The target was the coil containing protein from Sporomusaceae.

Target sequence: MSTKLTVPDNPTPAQLQYLLSVCSNEMARLGDIVAGYKQDSATKAIRLKRAQARATVKYKGQGNVDYIKALVEIDEDVIAAVDLLDYAEGVYILAKAELDGYDAQFVALRKIAEIRKQEMRSLNG

Starting minibinder sequence: SLTDAQALAFMQRAEEILAMMDDEYSEEAQEIAKEFLEEFKKTGSKPIFRDFIKFLKKFLKKR

Co-folded model of the target and the binder:
């Protein structure tokens, strides 16, 4: 589970309300961050394609297709663009993992609350 | 371009996220991440950082 949240063994209704509120607030915050990182990743992918195209033109005529591909792969601007894309994708997957952790915990807490609601109905019915 | 400081901060954050996970594979992933982090500290090697990103994507995709 990828959250910092500690759930007591037998949480009270007030504890459940608090924990659900924390999960909801963190999911909203992380959702905005994830969307931003996804957009940045898309931007970096476009910039990599452009760097590859520029490098291909730069080395045109220096060899066969395979030789030019090798020159593009070691091109300084292409390497820099690959590194930035890798970073952008990395921050996205970490933020998404954290968001998914809070989502799973929110679902679990809702199930606990529903079970207790059903138990109270059985006792009163 | 990507700086050594940015890459290091990311690797440290990834280690924190992995430490918060409590499934049967997270302890092994933490050990692997520590090894990547220490090697990057010694070398500043972008290929090390690149391989770390591949590792992390693969691990998180399984989930």
């Amino acid at each position: 589970m990828s959250t910092k949240l500690t759930v007591p063994d037998n949480p009270t209704p007030a504890q459940l309300q608090y924990l659900l509120s924390v999960c909801s607030n963190e999911m909203a915050r992380l959702g905005d961050i994830v969307a931003g990182y996804k957009q940045d990743s898309a931007t970096k992918a476009i910039r990599l394609k452009r760097a590859q195209a520029r490098a291909t033109v730069k080395y045109k005529g220096q060899g066969n297709v395979d030789y030019i591909k090798a020159l593009v792969e070691i091109d300084e601007d292409v390497i820099a663009a690959v590194d930035l894309l890798d970073y952008a994708e990395g921050v996205y997957i970490l933020a998404k993992a954290e968001l998914d952790g809070y989502d799973a915990q929110f679902v679990a807490l809702r199930k606990i609350a529903e079970i207790r609601k059903q138990e109270m109905r059985s006792l009163n019915g | 371009s990507l700086t050594d400081a940015q890459a290091l901060a990311f690797m440290q954050r990834a280690e924190e996220i992995l430490a918060m996970m409590d499934d049967e594979y997270s302890e092994e992933a933490q050990e692997i991440a520590k090894e990547f982090l220490e090697e990057f500290k010694k070398t500043g090697s972008k290929p090390i950082f690149r391989d770390f990103i591949k590792f992390l994507k693969k691990f998180l995709k399984k989930r």

Every structure and binding outcome described here was predicted by a model, and none was measured in an experiment.

## Mutant 1

Changing the binder by L2S+A14V+R50N put it far behind the starting design in the prediction. The model could not place it confidently on the target. In the starting design, L2 in the opening loop had rested against target D83 and Y87, A14 on helix 1 against target L94, and R50 on helix 3 had formed salt bridges with target D83 and D86. Serine offers little nonpolar surface, valine adds bulk and asparagine has no charge, so any of these could have hurt. The starting design remained the baseline.

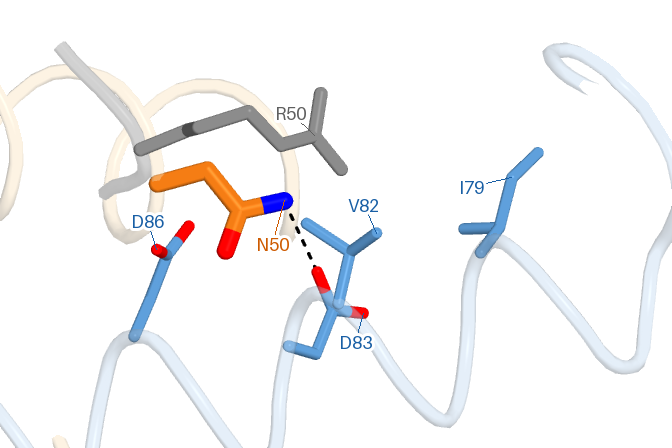
R50N beside target I79, V82, D83 and D86, with the old side chain gray, the new one orange and target residues blue. Only one of the repeated predictions is pictured each time, with dashes for its possible hydrogen bonds; some don't hold up in repeat predictions, and the text doesn't count them.

## Mutant 2

L60F came out ahead in the prediction and became the baseline. Near the end of helix 3, phenylalanine lay against target I93 and A97, just as leucine had. Its broad ring may have covered this nonpolar patch more fully. Elsewhere, binder R13 gained contact with target L94, while binder M20 lost target T3 and binder L56 lost target L94.

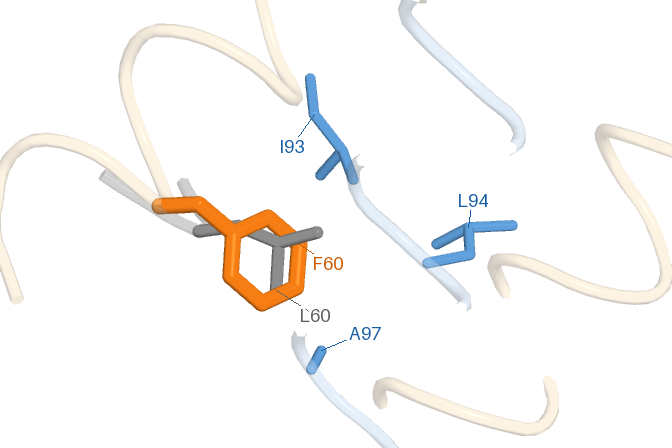
L60F with target I93, L94 and A97.

## Mutant 3

M20N finished about level with the baseline and was not kept. The methionine on helix 1 had leaned on target K4, whereas the shorter, polar asparagine only grazed target M1 and S2. Binder K57 also picked up contact with target I93. Packing between position 20 and the target's N-terminus seemed to contribute little.

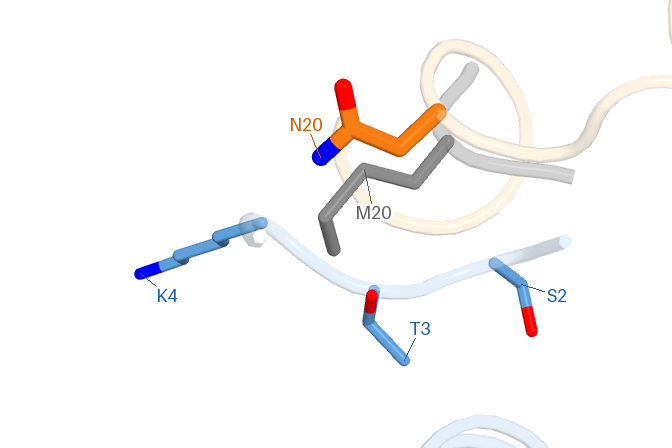
M20N near target S2, T3 and K4.

## Mutant 4

With R13H, the prediction was essentially unchanged, and the baseline stood. On helix 1, arginine had touched target L94 and formed a salt bridge with target E98, but it also sat near the like charge of target K4. Histidine kept only the L94 contact. Losing an attraction and a repulsion together may have roughly cancelled out.

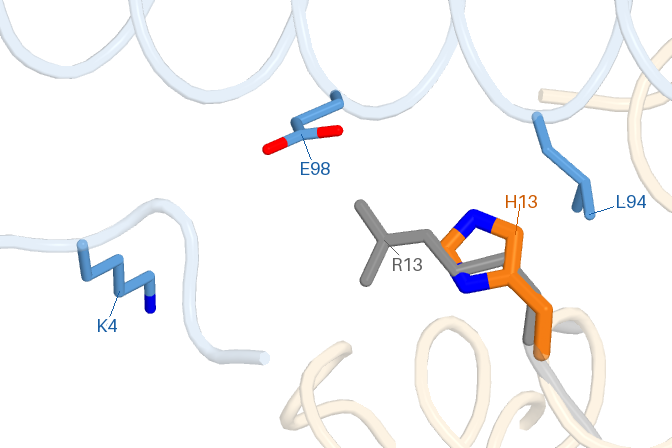
R13H among target K4, L94 and E98.

## Mutant 5

Q6F+F49M+R50E came out far behind, with no dependable bound arrangement predicted. In the baseline, Q6 on helix 1 had brushed target Y87, F49 on helix 3 had packed against that ring, and R50 had paired with target D83. Glutamate at 50 would face an acidic patch with a negative charge, making repulsion a plausible cause. The changes around Y87 could also have contributed.

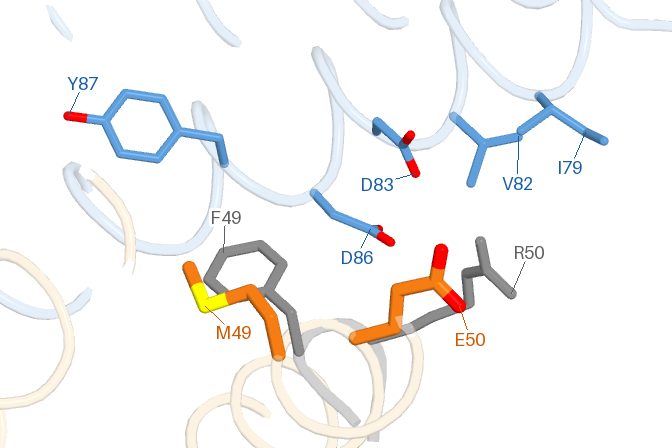
R50E and F49M with target V82, D83, D86 and Y87.

## Mutant 6

The prediction placed R13K+A14K+K57I well behind the baseline, and its position on the target was uncertain. Lysine preserved the charge that R13 had offered target E98. At 14, however, it put a long, charged side chain where alanine had met nonpolar target L94. Isoleucine at 57, on helix 3, could not reproduce the lysine's salt bridge with target E89. The latter two looked the more disruptive, though neither was tested alone.

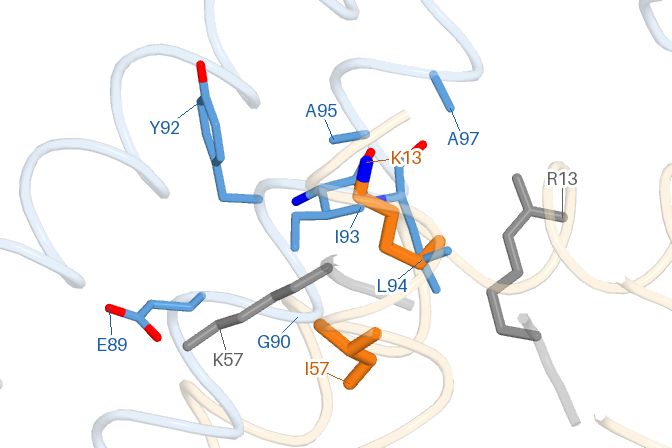
R13K and K57I, with the mutant laid onto the baseline's pose, near target E89, I93 and L94.

## Mutant 7

F10V+R13L+M20N came out ahead and replaced the baseline, carrying L60F along with it. On helix 1, F10 had spanned target Y87, G90, V91 and L94, while the smaller valine reached only Y87 and G90. Leucine at 13 kept the contact with target L94, giving up both the salt bridge to target E98 and the closeness to target K4. N20 lightly touched target S2 and T3, and binder Q6 now packed against target Y87.

Leucine suits a nonpolar partner such as L94, and a smaller residue at 10 may have let the helix settle differently. M20N had made little difference alone, but the gain could not be assigned to any single change.

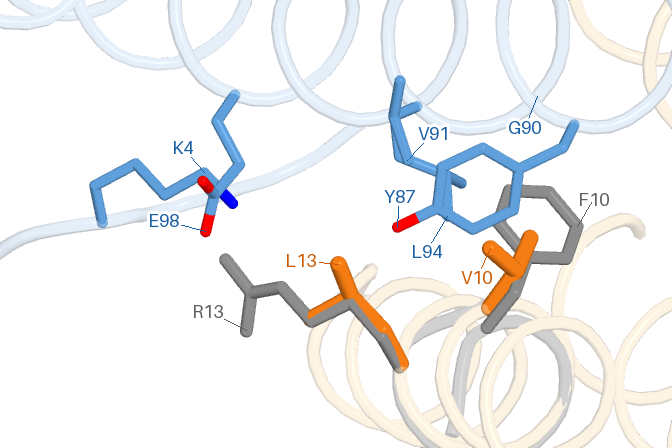
F10V and R13L with target K4, Y87, G90, V91, L94 and E98.

## Mutant 8

L2A+D23G+I53F fell far behind the new baseline, and the model found no convincing complex. Alanine shortened the side chain that had covered target D83 and Y87. D23, in the loop after helix 1, had hydrogen bonded to the backbone of target M1, and glycine could have loosened that loop. On helix 3, phenylalanine added bulk where I53 had met target D86. The three effects could not be separated here.

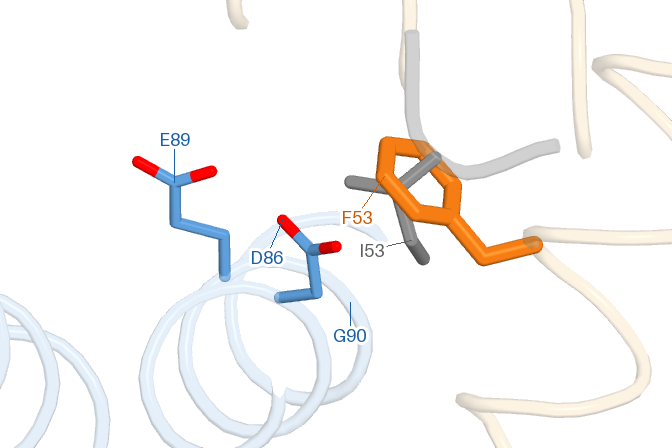
I53F beside target D86, E89 and G90.

## Mutant 9

For L2V+I17L+F60W, the predicted result was far behind the baseline, without a reliable binding position. All three changes kept hydrophobic character but altered shape. L2 had lain against target D83 and Y87, I17 on helix 1 against target L94 and E98, and F60 against target I93 and A97. Hydrophobicity alone was evidently not enough at one or more of these sites.

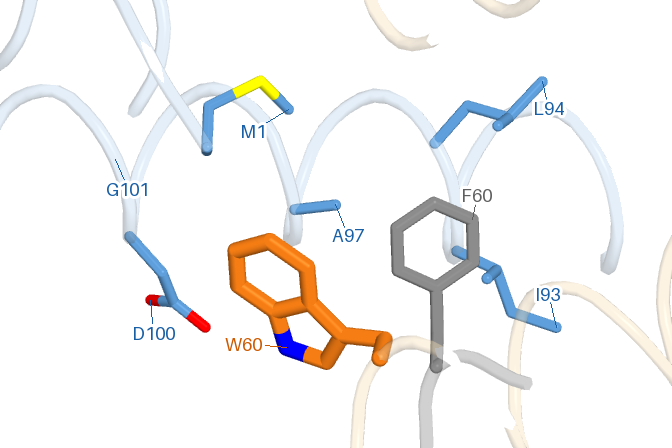
F60W near target I93, L94, A97 and D100.

## Mutant 10

L2F+N20D+L56Y also came out a long way behind, and no trustworthy complex emerged. Aromatic rings replaced the leucine against target D83 and Y87 and the helix 3 leucine against target L94. Aspartate added a charge where N20 had only skimmed target S2 and T3. Crowding by either ring was a possible explanation, as was repulsion between D20 and target E98.

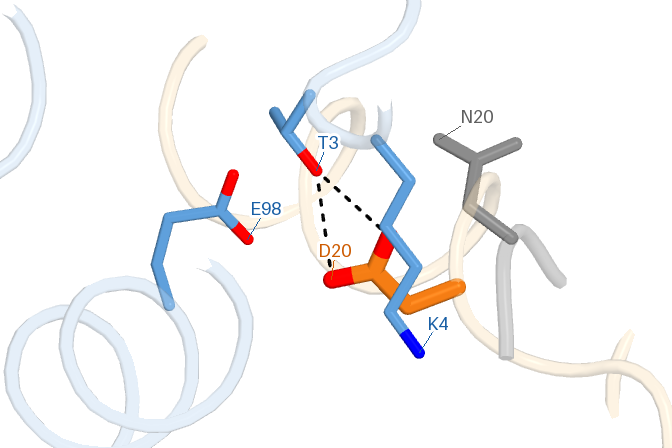
N20D near target T3, K4 and E98.

## Mutant 11

D23S+K46Y+F49Y trailed the baseline by a wide margin, with its placement unresolved. D23 had bonded to the backbone of target M1, K46 on helix 3 had rested on target D83, and F49 had packed against target D86 and Y87. The changes shortened the loop side chain, removed a positive charge beside the acidic patch and added a hydroxyl at a packed site. Which mattered most was unclear.

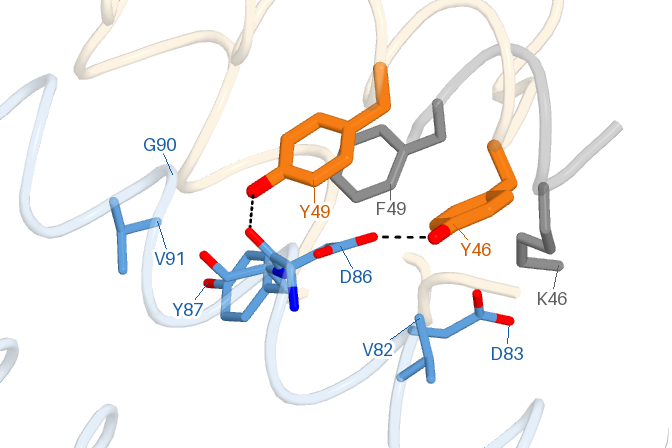
F49Y and K46Y with target V82, D83, D86 and Y87.

## Mutant 12

I53M alone came out far behind in the prediction. Methionine kept isoleucine's contact with target D86 and extended to target G90, while binder R50 lost its contact with target V82. These small differences did not explain so large a drop. One possibility was that compact, branched isoleucine held helix 3 at a spacing that the longer, flexible side chain disturbed.

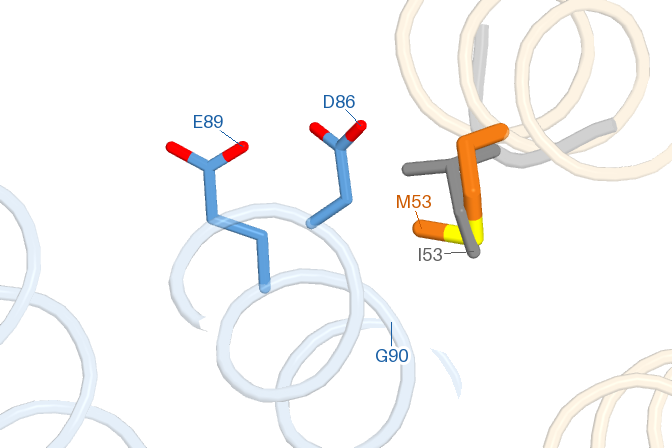
I53M facing target D86, E89 and G90.

## Mutant 13

Q6E left the binder far behind the baseline, and the model no longer docked it with confidence. Glutamine had packed against target Y87. Glutamate is nearly the same size, so the likely problem was its negative charge or the loss of the amide's hydrogen bond donor. A charge would be costly to shield from water against an aromatic ring.

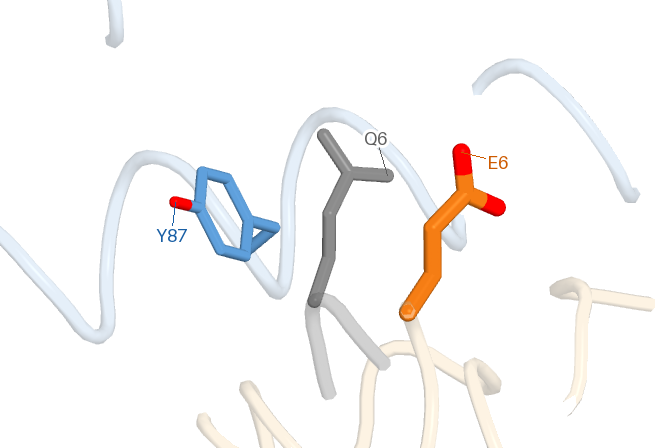
Q6E beside target Y87, with the mutant laid onto the baseline's pose.

## Mutant 14

The prediction for L13Q+I53L+F60I was far behind the baseline. Q13 still touched target L94, and L53 reached target D86 and G90, as methionine had. I60 made only glancing contact with target I93 and A97. The loosening extended further: binder I17 lost target E98, binder F49 lost target Y87, and binder R50 lost target V82. This suggested a poorer fit along both helices, although no one change could be blamed.

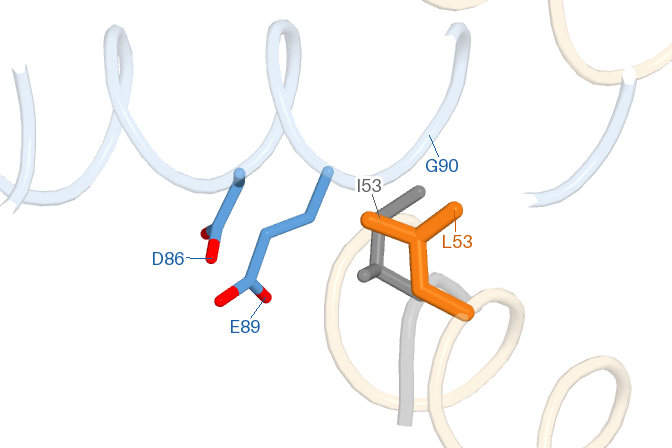
I53L with target D86, E89 and G90.

## Mutant 15

Tested by itself, I53F came out far behind and yielded no confident placement. This change was therefore sufficient for a drop like that of mutant 8. Isoleucine had sat against target D86, and a rigid ring may not have fitted there. Together with the methionine and leucine mutants, this pointed to a requirement for isoleucine's particular shape.

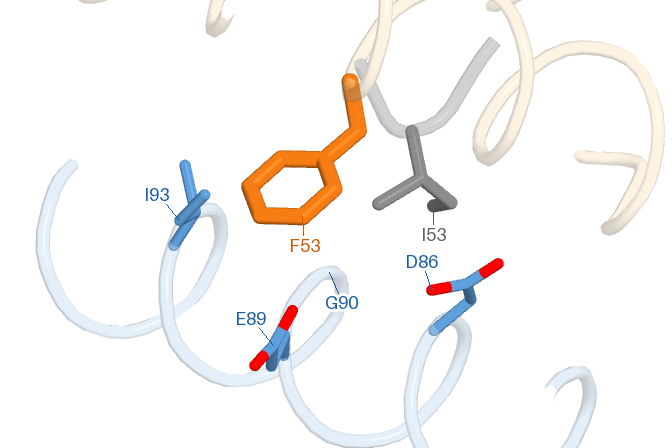
I53F with target D86, E89, G90 and I93.

## Mutant 16

Q6F on its own landed far behind in the prediction, again without a settled complex. Phenylalanine might in principle stack with target Y87, where glutamine had packed, but binder L2, V10 and F49 already surrounded that ring. Limited room could explain this result, while glutamate's would need a separate cause such as charge. A neutral side chain of moderate size seemed to suit position 6.

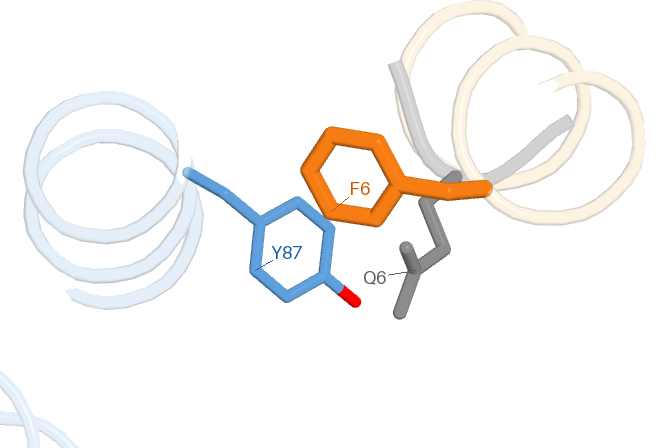
Q6F beside target Y87, with the mutant laid onto the baseline's pose.

## Mutant 17

L2R finished far behind the baseline. Leucine had packed against target D83 and Y87, whereas arginine kept no consistent contact with the target, despite the chance to pair with D83. Leucine's nonpolar shape probably mattered more here than charge complementarity. The mutants containing serine, alanine, valine or phenylalanine at 2 agreed with this, though each carried other changes.

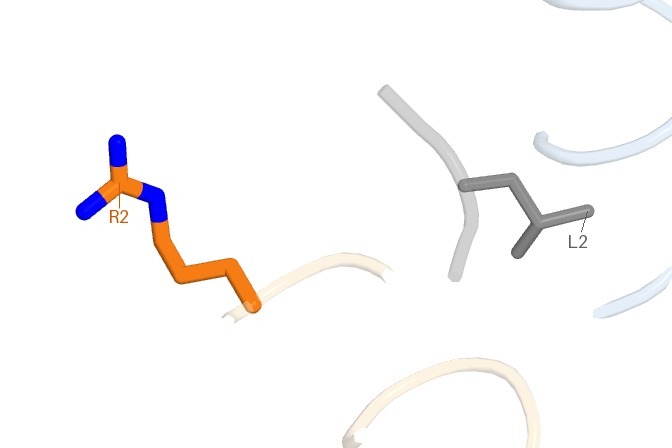
L2R, with the baseline binder laid onto the mutant's pose and no target residue close enough to be drawn.

## What the predictions favored

The best design was mutant 7, which came out ahead of the start in the prediction and had a confidently modelled interface. It carried F10V+R13L+M20N+L60F.

Final sequence: SLTDAQALAVMQLAEEILANMDDEYSEEAQEIAKEFLEEFKKTGSKPIFRDFIKFLKKFFKKR

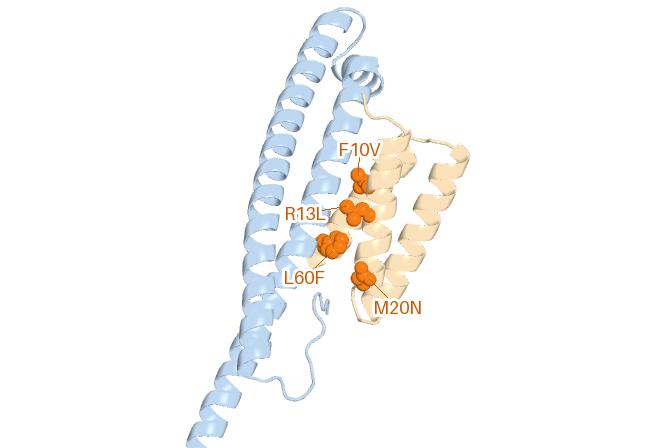
The final complex, with the target pale blue, the binder pale orange and the side chains that differ from the start as orange spheres.

The predictions favored binder helices 1 and 3 lying along the target helix from V82 to E98. Target Y87 was enclosed by binder L2, Q6, V10 and F49, and target L94 by the nonpolar binder residues L13, A14, I17 and L56. Over target I93 and A97, phenylalanine at binder position 60 was the only change to improve the prediction by itself.

The favored designs also kept positive side chains facing the target's acidic residues: binder K46 by D83, R50 paired with D83 and D86, and K57 paired with E89. Binder D23 held the backbone of target M1. These residues were only changed in combinations, so their individual importance remained uncertain. Packing by binder position 20 and the salt bridge from position 13 to target E98 appeared dispensable.

The clearest preferences were for leucine at binder position 2, neutral glutamine at 6 and compact, branched isoleucine at 53. The predictions argued against arginine at 2, glutamate or phenylalanine at 6, and methionine or phenylalanine at 53, each of which caused a large predicted loss alone.